# Editing a nanobody against a DUF493 domain protein

A phenylalanine on a helix was the landmark of this site, lying between the helix's charged side chains and a set of largely hydrophobic strand residues. It belonged to the target, a DUF493 domain-containing protein from Flavobacteriia, of which the sequence below may be a single domain.

Target: MSEENKNQEQKTEEFYIKLKEELNKVEEFPKDFTYKFILPTDNQKIAELKKVFDGARAQFQNRESKNGKYTSITAVIYALDADQVIHYYKKAGEIEGIIML

Starting nanobody: DVQLVESGGGLVQPGGSLRLSCAASGFTFSRAVMGWFRQAPGKEREFIGAIKAFGDTTYYAISERGRFTISRDNSKNTLYLQMNSLRPEDTAVYYCAAASGLSNNPRNPDEYYYWGQGTLVTVSS

A model of the two together, with the target as the first chain:
Amino acid sequence: MSEENKNQEQKTEEFYIKLKEELNKVEEFPKDFTYKFILPTDNQKIAELKKVFDGARAQFQNRESKNGKYTSITAVIYALDADQVIHYYKKAGEIEGIIML
Amino acid sequence: DVQLVESGGGLVQPGGSLRLSCAASGFTFSRAVMGWFRQAPGKEREFIGAIKAFGDTTYYAISERGRFTISRDNSKNTLYLQMNSLRPEDTAVYYCAAASGLSNNPRNPDEYYYWGQGTLVTVSS
């Protein structure tokens, strides 16, 4: 296990700890919560992302970049709490090449 | 849609100060790493500094030597760059940019997925 992998896992965990604190401070759950993702335009990866949200009854809107190389994906779920929001961030983050906004 | 709009550029005399703003929309601003870059004519884009998601930590290019200060106001979705003791070599187009809050190399422009149009700063007598 490399030092770089260990440092990246710590940074990711720290980000989610801070994200949960921010969500609990500024959001009043339950509520509609909006995710924004960017992926290379690839139908397989986009389908993989949508599958992450199968249990959440997500609404999706996609928009391709001007040159078609990237797709912006907006997902809206009815989120019960910050932990549910973070659960889907973590699952989506397993997709190679995903940018989570 | 994601938009980053820089403002506050203009002509300023050497030794002067200028505050740039970057208004952000279309994403959750507080979760993003926000950076400032500049590009002088005929030169490559240069990293100035960045501020981490949630506003805690800033990074600066060594060459800035404390003349520039980055801040963010998450309630206004605005990133700021305060520039003091300006010199003619600071003349450039200044860009704000946004990266994922999980970015681990904010000095690298390839980590930034959205860029503003730029605002011109001219430092001249």

However plausible they look, all structures and binding effects here were computed, not measured.

In the starting model, binder F54 in CDR2 lay against that phenylalanine, target F15, while binder S100 in CDR3 hydrogen-bonded to the backbone of target M100. Each variant was made from the best design so far, called the baseline, and compared with it.

## 1. F54W and D56Q

Binding was examined for the F54W and D56Q variant, and the predicted result was a large loss. Binder F54 had rested on target F15, K18, L19 and E22, and binder D56 had formed a salt bridge with target K18. The variant could not be placed reliably. The larger ring may have fitted poorly, or the lost charge may have mattered.

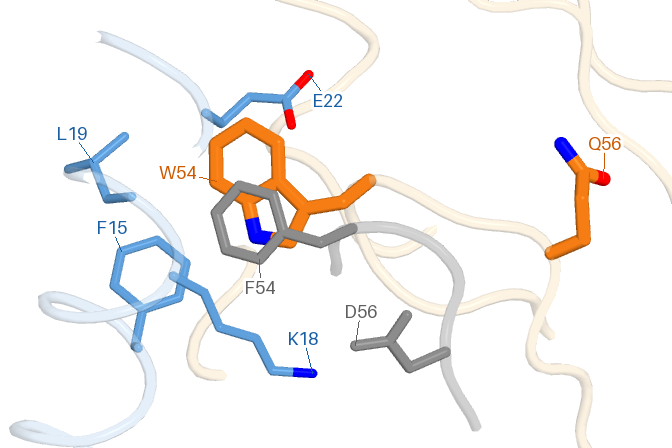
F54W and D56Q, with old side chains in gray, new ones in orange, and target F15, K18, L19 and E22 in blue. Dashes in these pictures mark polar contacts in a single prediction; some don't hold up in repeat predictions, and the text doesn't count them.

## 2. R31I and S100I

Put simply, R31I with S100I was predicted to make the binder stick far less tightly. Binder R31 in CDR1 had leaned on target L19, and binder S100 had bonded to the backbone of target M100. No dependable pose emerged. Isoleucine's side chain cannot hydrogen-bond, a possible cost at either position.

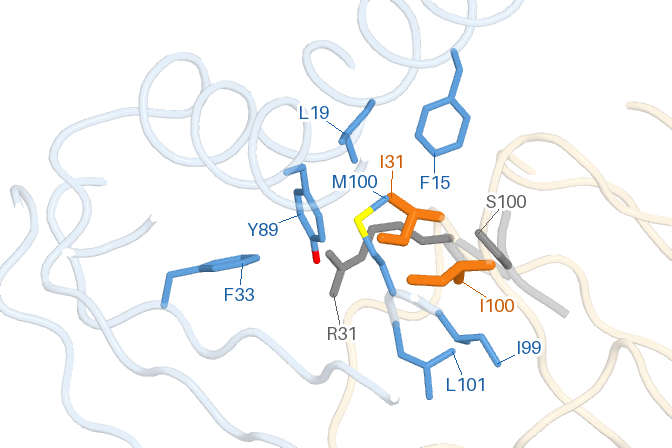
R31I and S100I among target F15, L19, Y89 and M100.

## 3. S30N and F54I

The computed expectation was that S30N with F54I weakened binding. Binder S30 in CDR1 had only grazed target E22, whereas binder F54 had lain across the helix. Losing the ring therefore seemed the likelier cause, though the variant's position was too uncertain to check.

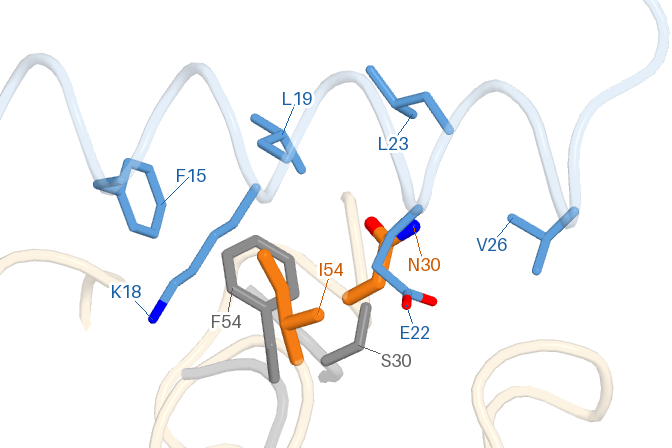
F54I and S30N beside target F15, L19, E22 and V26.

## 4. F54Y, G101V and L102M

For F54Y, G101V and L102M together, the predicted result was a large loss relative to the baseline. In CDR3, binder G101 had brushed target F15, and binder L102 had sat against target T12 and F15. All three edits thus altered the surroundings of the same target ring. Crowding was plausible, but there was no reliable pose to show it.

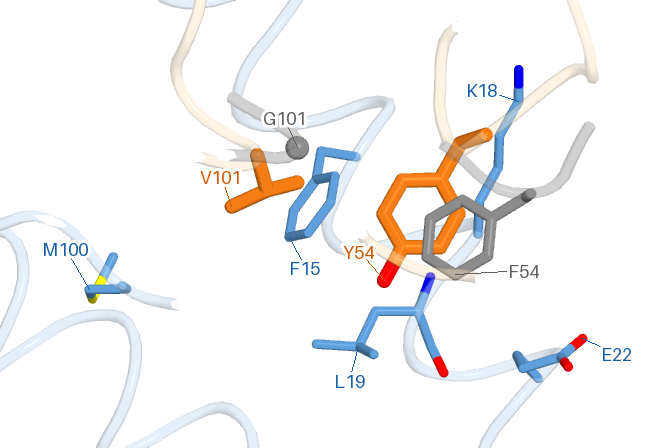
F54Y and G101V, laid onto the earlier design's pose, with target F15, K18, L19, E22 and M100.

## 5. F54I, S100F and Y113T

F54I, S100F and Y113T made the modelled binder hold on far less tightly. The original side chains had met the target's helix, its M100 backbone, and its I38 and I99, respectively. With all of these regions disturbed and no convincing placement, no single edit could be blamed.

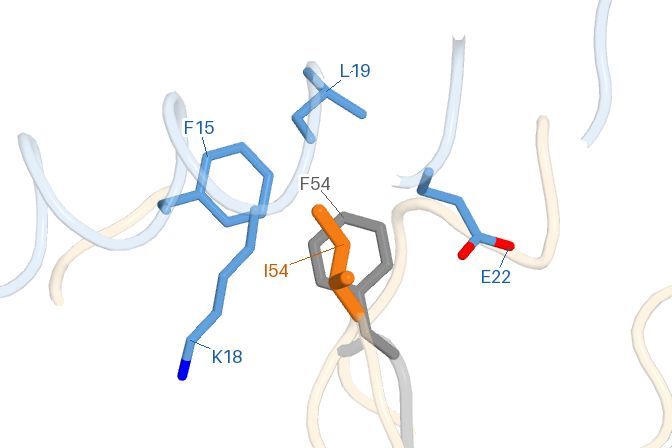
F54I facing target F15, K18, L19 and E22.

## 6. S30R, V33H and N104S

The prediction was that S30R, V33H and N104S left binding about unchanged. Binder R30 formed salt bridges with target E22 and E27, and binder S104 in CDR3 turned faint contacts with target Q8 and K11 into hydrogen bonds. Binder position 33 had no lasting contact either way. Exposed polar pairs often barely repay the water they displace, which may explain why the starting design remained the baseline.

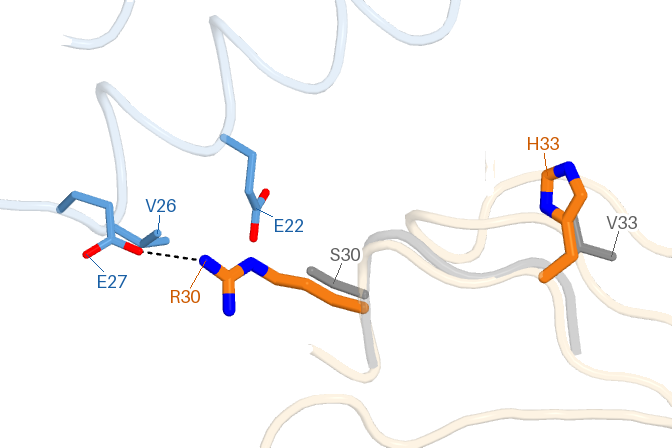
S30R and V33H with target E22, V26 and E27.

## 7. S30L, A32L and P106Y

When binding was examined for S30L, A32L and P106Y, the predicted result was a large gain, and this variant became the baseline. Where serine had hardly reached target E22, binder L30 lay against E22 and V26. Binder L32, also in CDR1, made a new contact with target L101. Binder Y106 in CDR3, like the proline before it, had no steady partner.

Elsewhere, binder V2 met target K36, binder T28 met target F33, and binder R31 moved from target L19 to F15. Added hydrophobic contact from CDR1 was a reasonable explanation, although the edits were not separated.

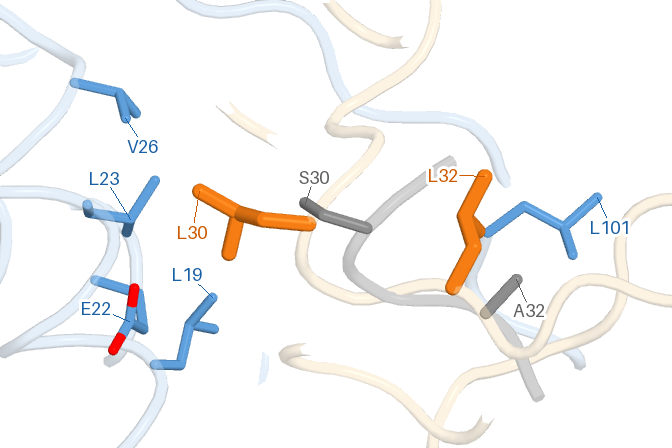
S30L and A32L with target L19, E22, L23, V26 and L101.

## 8. R31H and Y114K

In short, R31H with Y114K was predicted to loosen the binder's grip. Binder R31 had touched target F15, Y89 and M100 and bonded to the M100 backbone. Histidine instead touched target L19 and L101, bonding to Y89 and the L101 backbone. In CDR3, binder Y114 had bonded to target S72 and rested on L101, which lysine scarcely reached.

Binder T28 and L30 also lost target F33 and V26, respectively, and binder S100 lost its hydrogen bond. Histidine's new contacts apparently did not cover these losses.

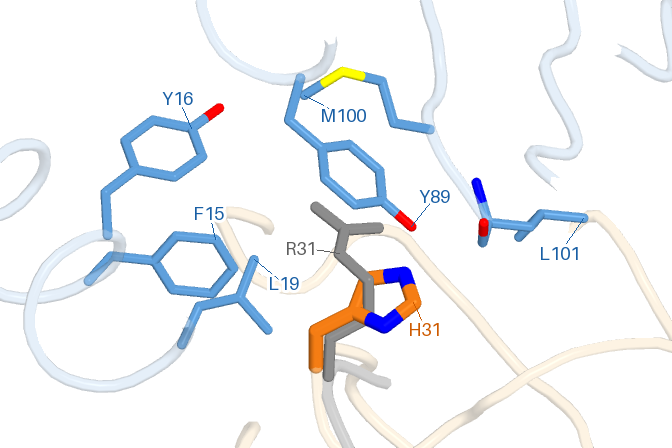
R31H among target F15, L19, Y89, M100 and L101.

## 9. N104S

N104S alone was expected to leave binding much as it was, and it was not kept. Binder N104 had hydrogen-bonded to target K11, while serine found no regular partner. That bond probably contributed little.

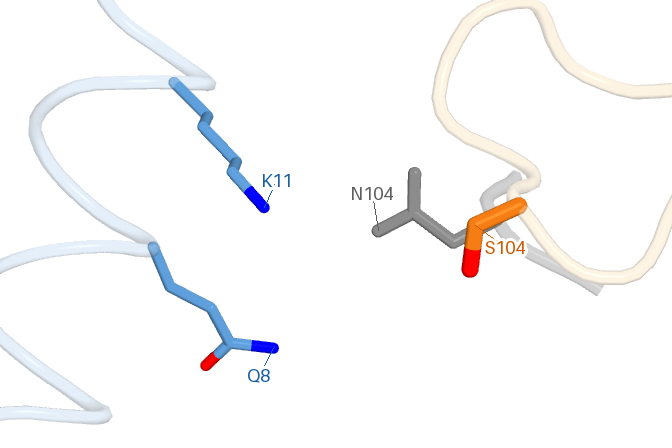
N104S near target Q8 and K11.

## 10. F54L

For F54L, the computed result was a large loss of binding. Binder L54 still touched target F15, K18, L19 and E22, and binder R31 even added contacts with target L101, so the list of partners did not explain the loss. Phenylalanine's flat ring may have matched the helix surface more closely than a branched chain could.

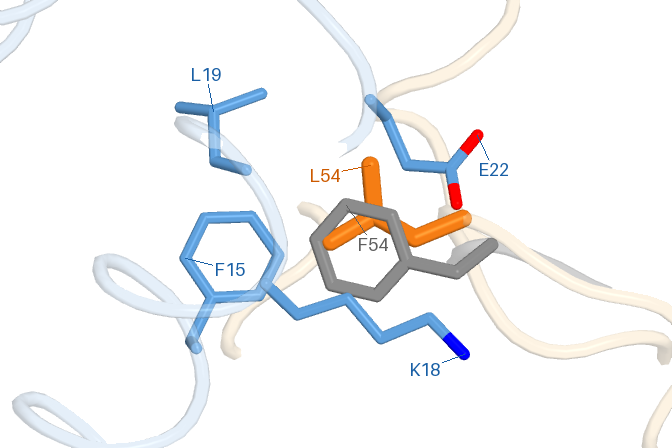
F54L against target F15, K18, L19 and E22.

## 11. S100D

Put simply, S100D made the binder stick more tightly in the prediction, and it was carried forward. Binder D100 kept serine's hydrogen bond to the backbone of target M100 and also pressed against that residue. A carboxylate is a good acceptor for a backbone NH, so aspartate may have offered a better bond along with a closer fit.

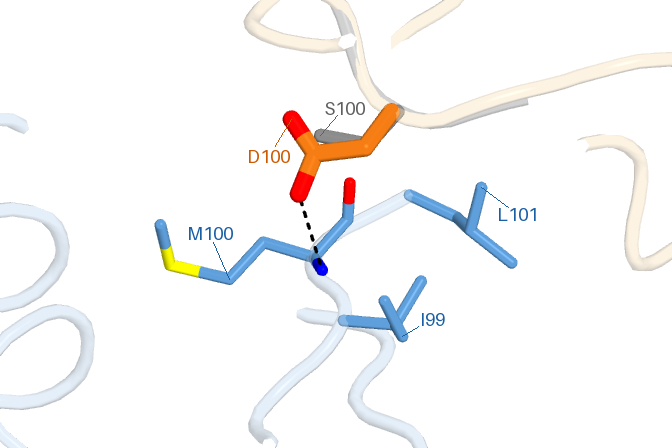
S100D beside target I99, M100 and L101.

## 12. L32A and K52E

The expectation from the model was that L32A with K52E strengthened binding, and both entered the baseline. Back at alanine, binder position 32 only skimmed target L101. Binder R31 gained contact with that leucine but lost its bond to the target M100 backbone. Binder position 52 in CDR2 had no stable contact before or after.

These contacts did not readily explain the gain. The charge reversal might have suited nearby target lysines, but it was never tried alone. Leucine at binder position 32 was evidently not essential.

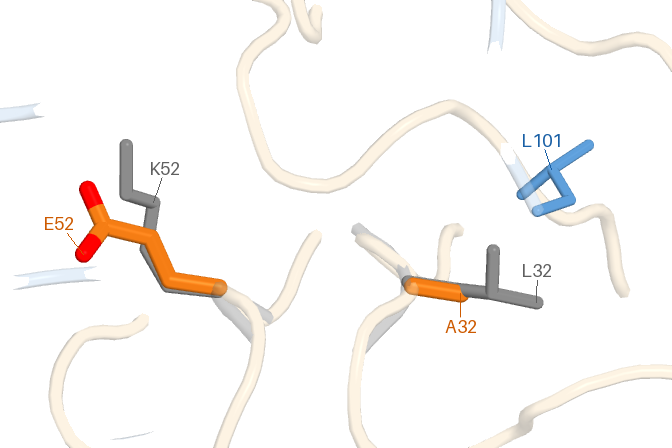
L32A and K52E with target L101.

## 13. D100V

Binding was examined for D100V, and the predicted result was a loss. Binder D100 had fitted against target I99 and M100 and bonded to the M100 backbone, whereas valine made only glancing contact there. Binder R31 also lost target M100, although binder L30 gained target L19. This single edit suggested that a polar backbone group needed a partner, even amid greasy side chains.

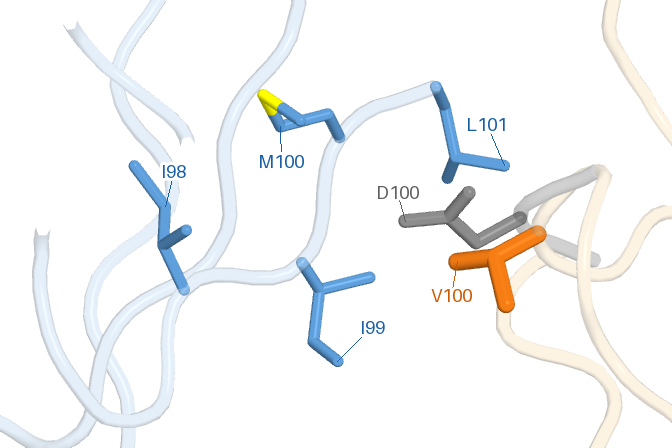
D100V alongside target I98, I99, M100 and L101.

## 14. L30S, F54L and D100S

Together, L30S, F54L and D100S were predicted to make the binder cling far less tightly. Binder L30 had rested on target E22 and L23, but serine hardly reached E22. Binder L54 kept the helix contacts, and binder S100 kept only its hydrogen bond. The pose shifted, with binder R31 leaving target F15 and Y89 for L19 and F33. F54L and serine at position 100 had each fared worse in isolation, so the share due to L30S was unclear.

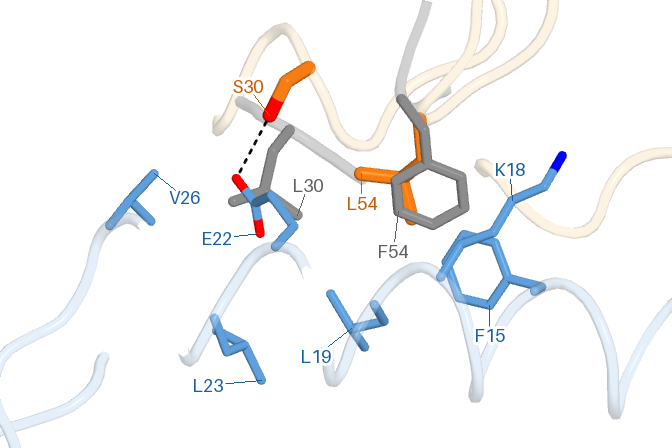
F54L and L30S with target F15, L19, E22 and L23.

## 15. L30I

The prediction for L30I was roughly unchanged binding, so leucine stayed. Binder I30 retained target E22 and L23 and added L19, while binder R31 regained its bond to the target M100 backbone. This patch seemed to accept either shape of aliphatic side chain.

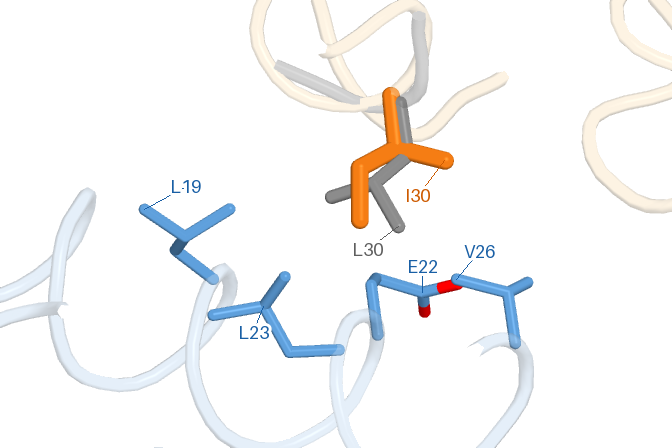
L30I against target L19, E22, L23 and V26.

## 16. G101F and N104V

For G101F with N104V, the modelled result was a large loss of binding. Binder F101 settled on target F15, which glycine had merely brushed, but binder L102 lost its own contact with that ring. Binder V104 gave up a faint contact with target Q8. Since position 104 had tolerated serine, bulk or lost flexibility at position 101 was the likelier cause.

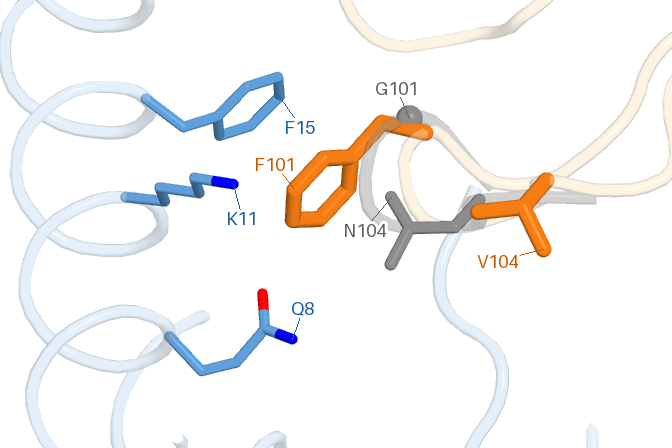
G101F and N104V near target Q8, K11 and F15.

## 17. L30R and D100L

In plain terms, L30R with D100L was predicted to make the binder stick far more weakly. No trustworthy pose was found. Leucine could not supply aspartate's hydrogen bond to the target M100 backbone, and arginine put a charge where binder L30 had met target E22 and L23. Either could have hurt.

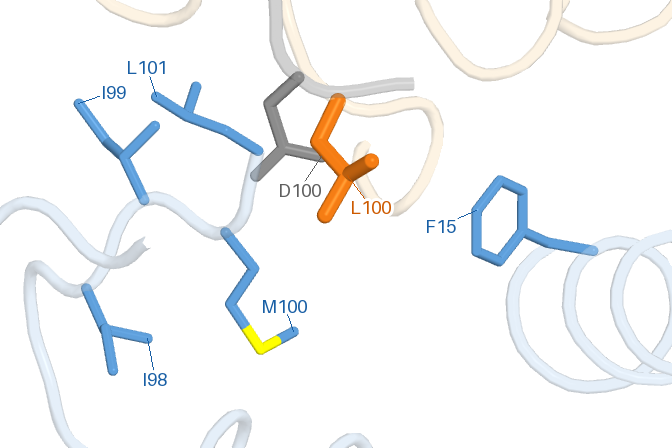
D100L with target F15, I98, I99, M100 and L101.

## 18. L30R and D100S

The computed expectation was that L30R with D100S greatly weakened binding. Binder R30 formed a salt bridge with target E22 but lost L23, and binder S100 kept the hydrogen bond without aspartate's packing. As the pose moved, binder R31 paired with target E22 and binder E52 with target K11, while binder R31 left target F15 and Y89 and binder V2 left target K36. The new salt bridges apparently could not replace the lost packing.

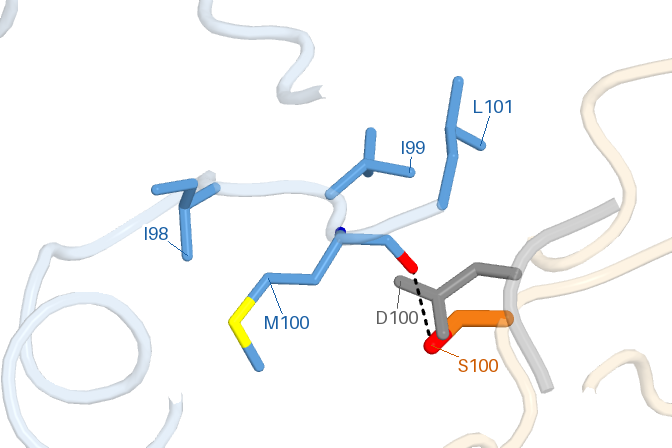
D100S beside target I98, I99, M100 and L101.

## The resulting design

Variant 12 was the best overall and was predicted to bind far better than the start, with a confidently modelled interface. It carried S30L, K52E, S100D and P106Y, position 32 having returned to alanine.

Final nanobody: DVQLVESGGGLVQPGGSLRLSCAASGFTFLRAVMGWFRQAPGKEREFIGAIEAFGDTTYYAISERGRFTISRDNSKNTLYLQMNSLRPEDTAVYYCAAADGLSNNYRNPDEYYYWGQGTLVTVSS

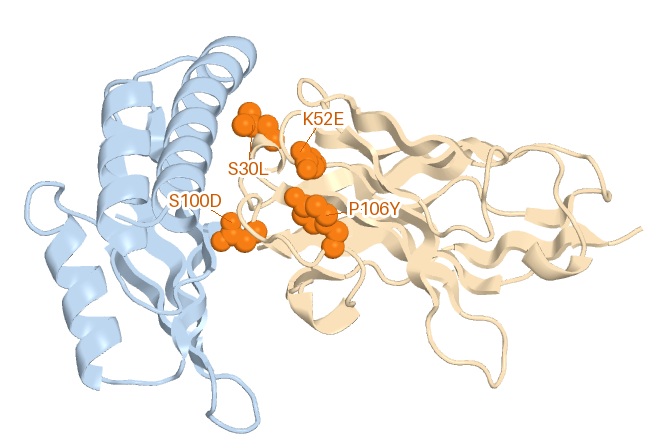
The whole final complex, with the target in pale blue, the binder in pale orange and side chains that differ from the start as orange spheres.

## What this target wants from a binder

Along the target's helix, the predictions favored phenylalanine at binder position 54, against target F15, K18, L19 and E22, and leucine or isoleucine at binder position 30, against target E22 and L23. At the strand, they favored a small hydrogen-bonding residue at binder position 100 for the target M100 backbone, with aspartate ahead of serine.

Binder R31 spanned these regions, touching target F15, Y89, M100 and L101. Around it, binder F27 and Y114 covered target L101, binder Y113 covered target I38 and I99, and binder L102 met target F15. None was edited alone, so keeping them was a cautious choice. Binder E52 and Y106 arrived in improved variants, but their own contributions remained unknown.

The predictions argued against replacing binder F54 or putting a hydrophobic side chain at binder position 100 and, less certainly, against enlarging binder G101. They also gave no reason to trade close packing for extra salt bridges or hydrogen bonds at the rim.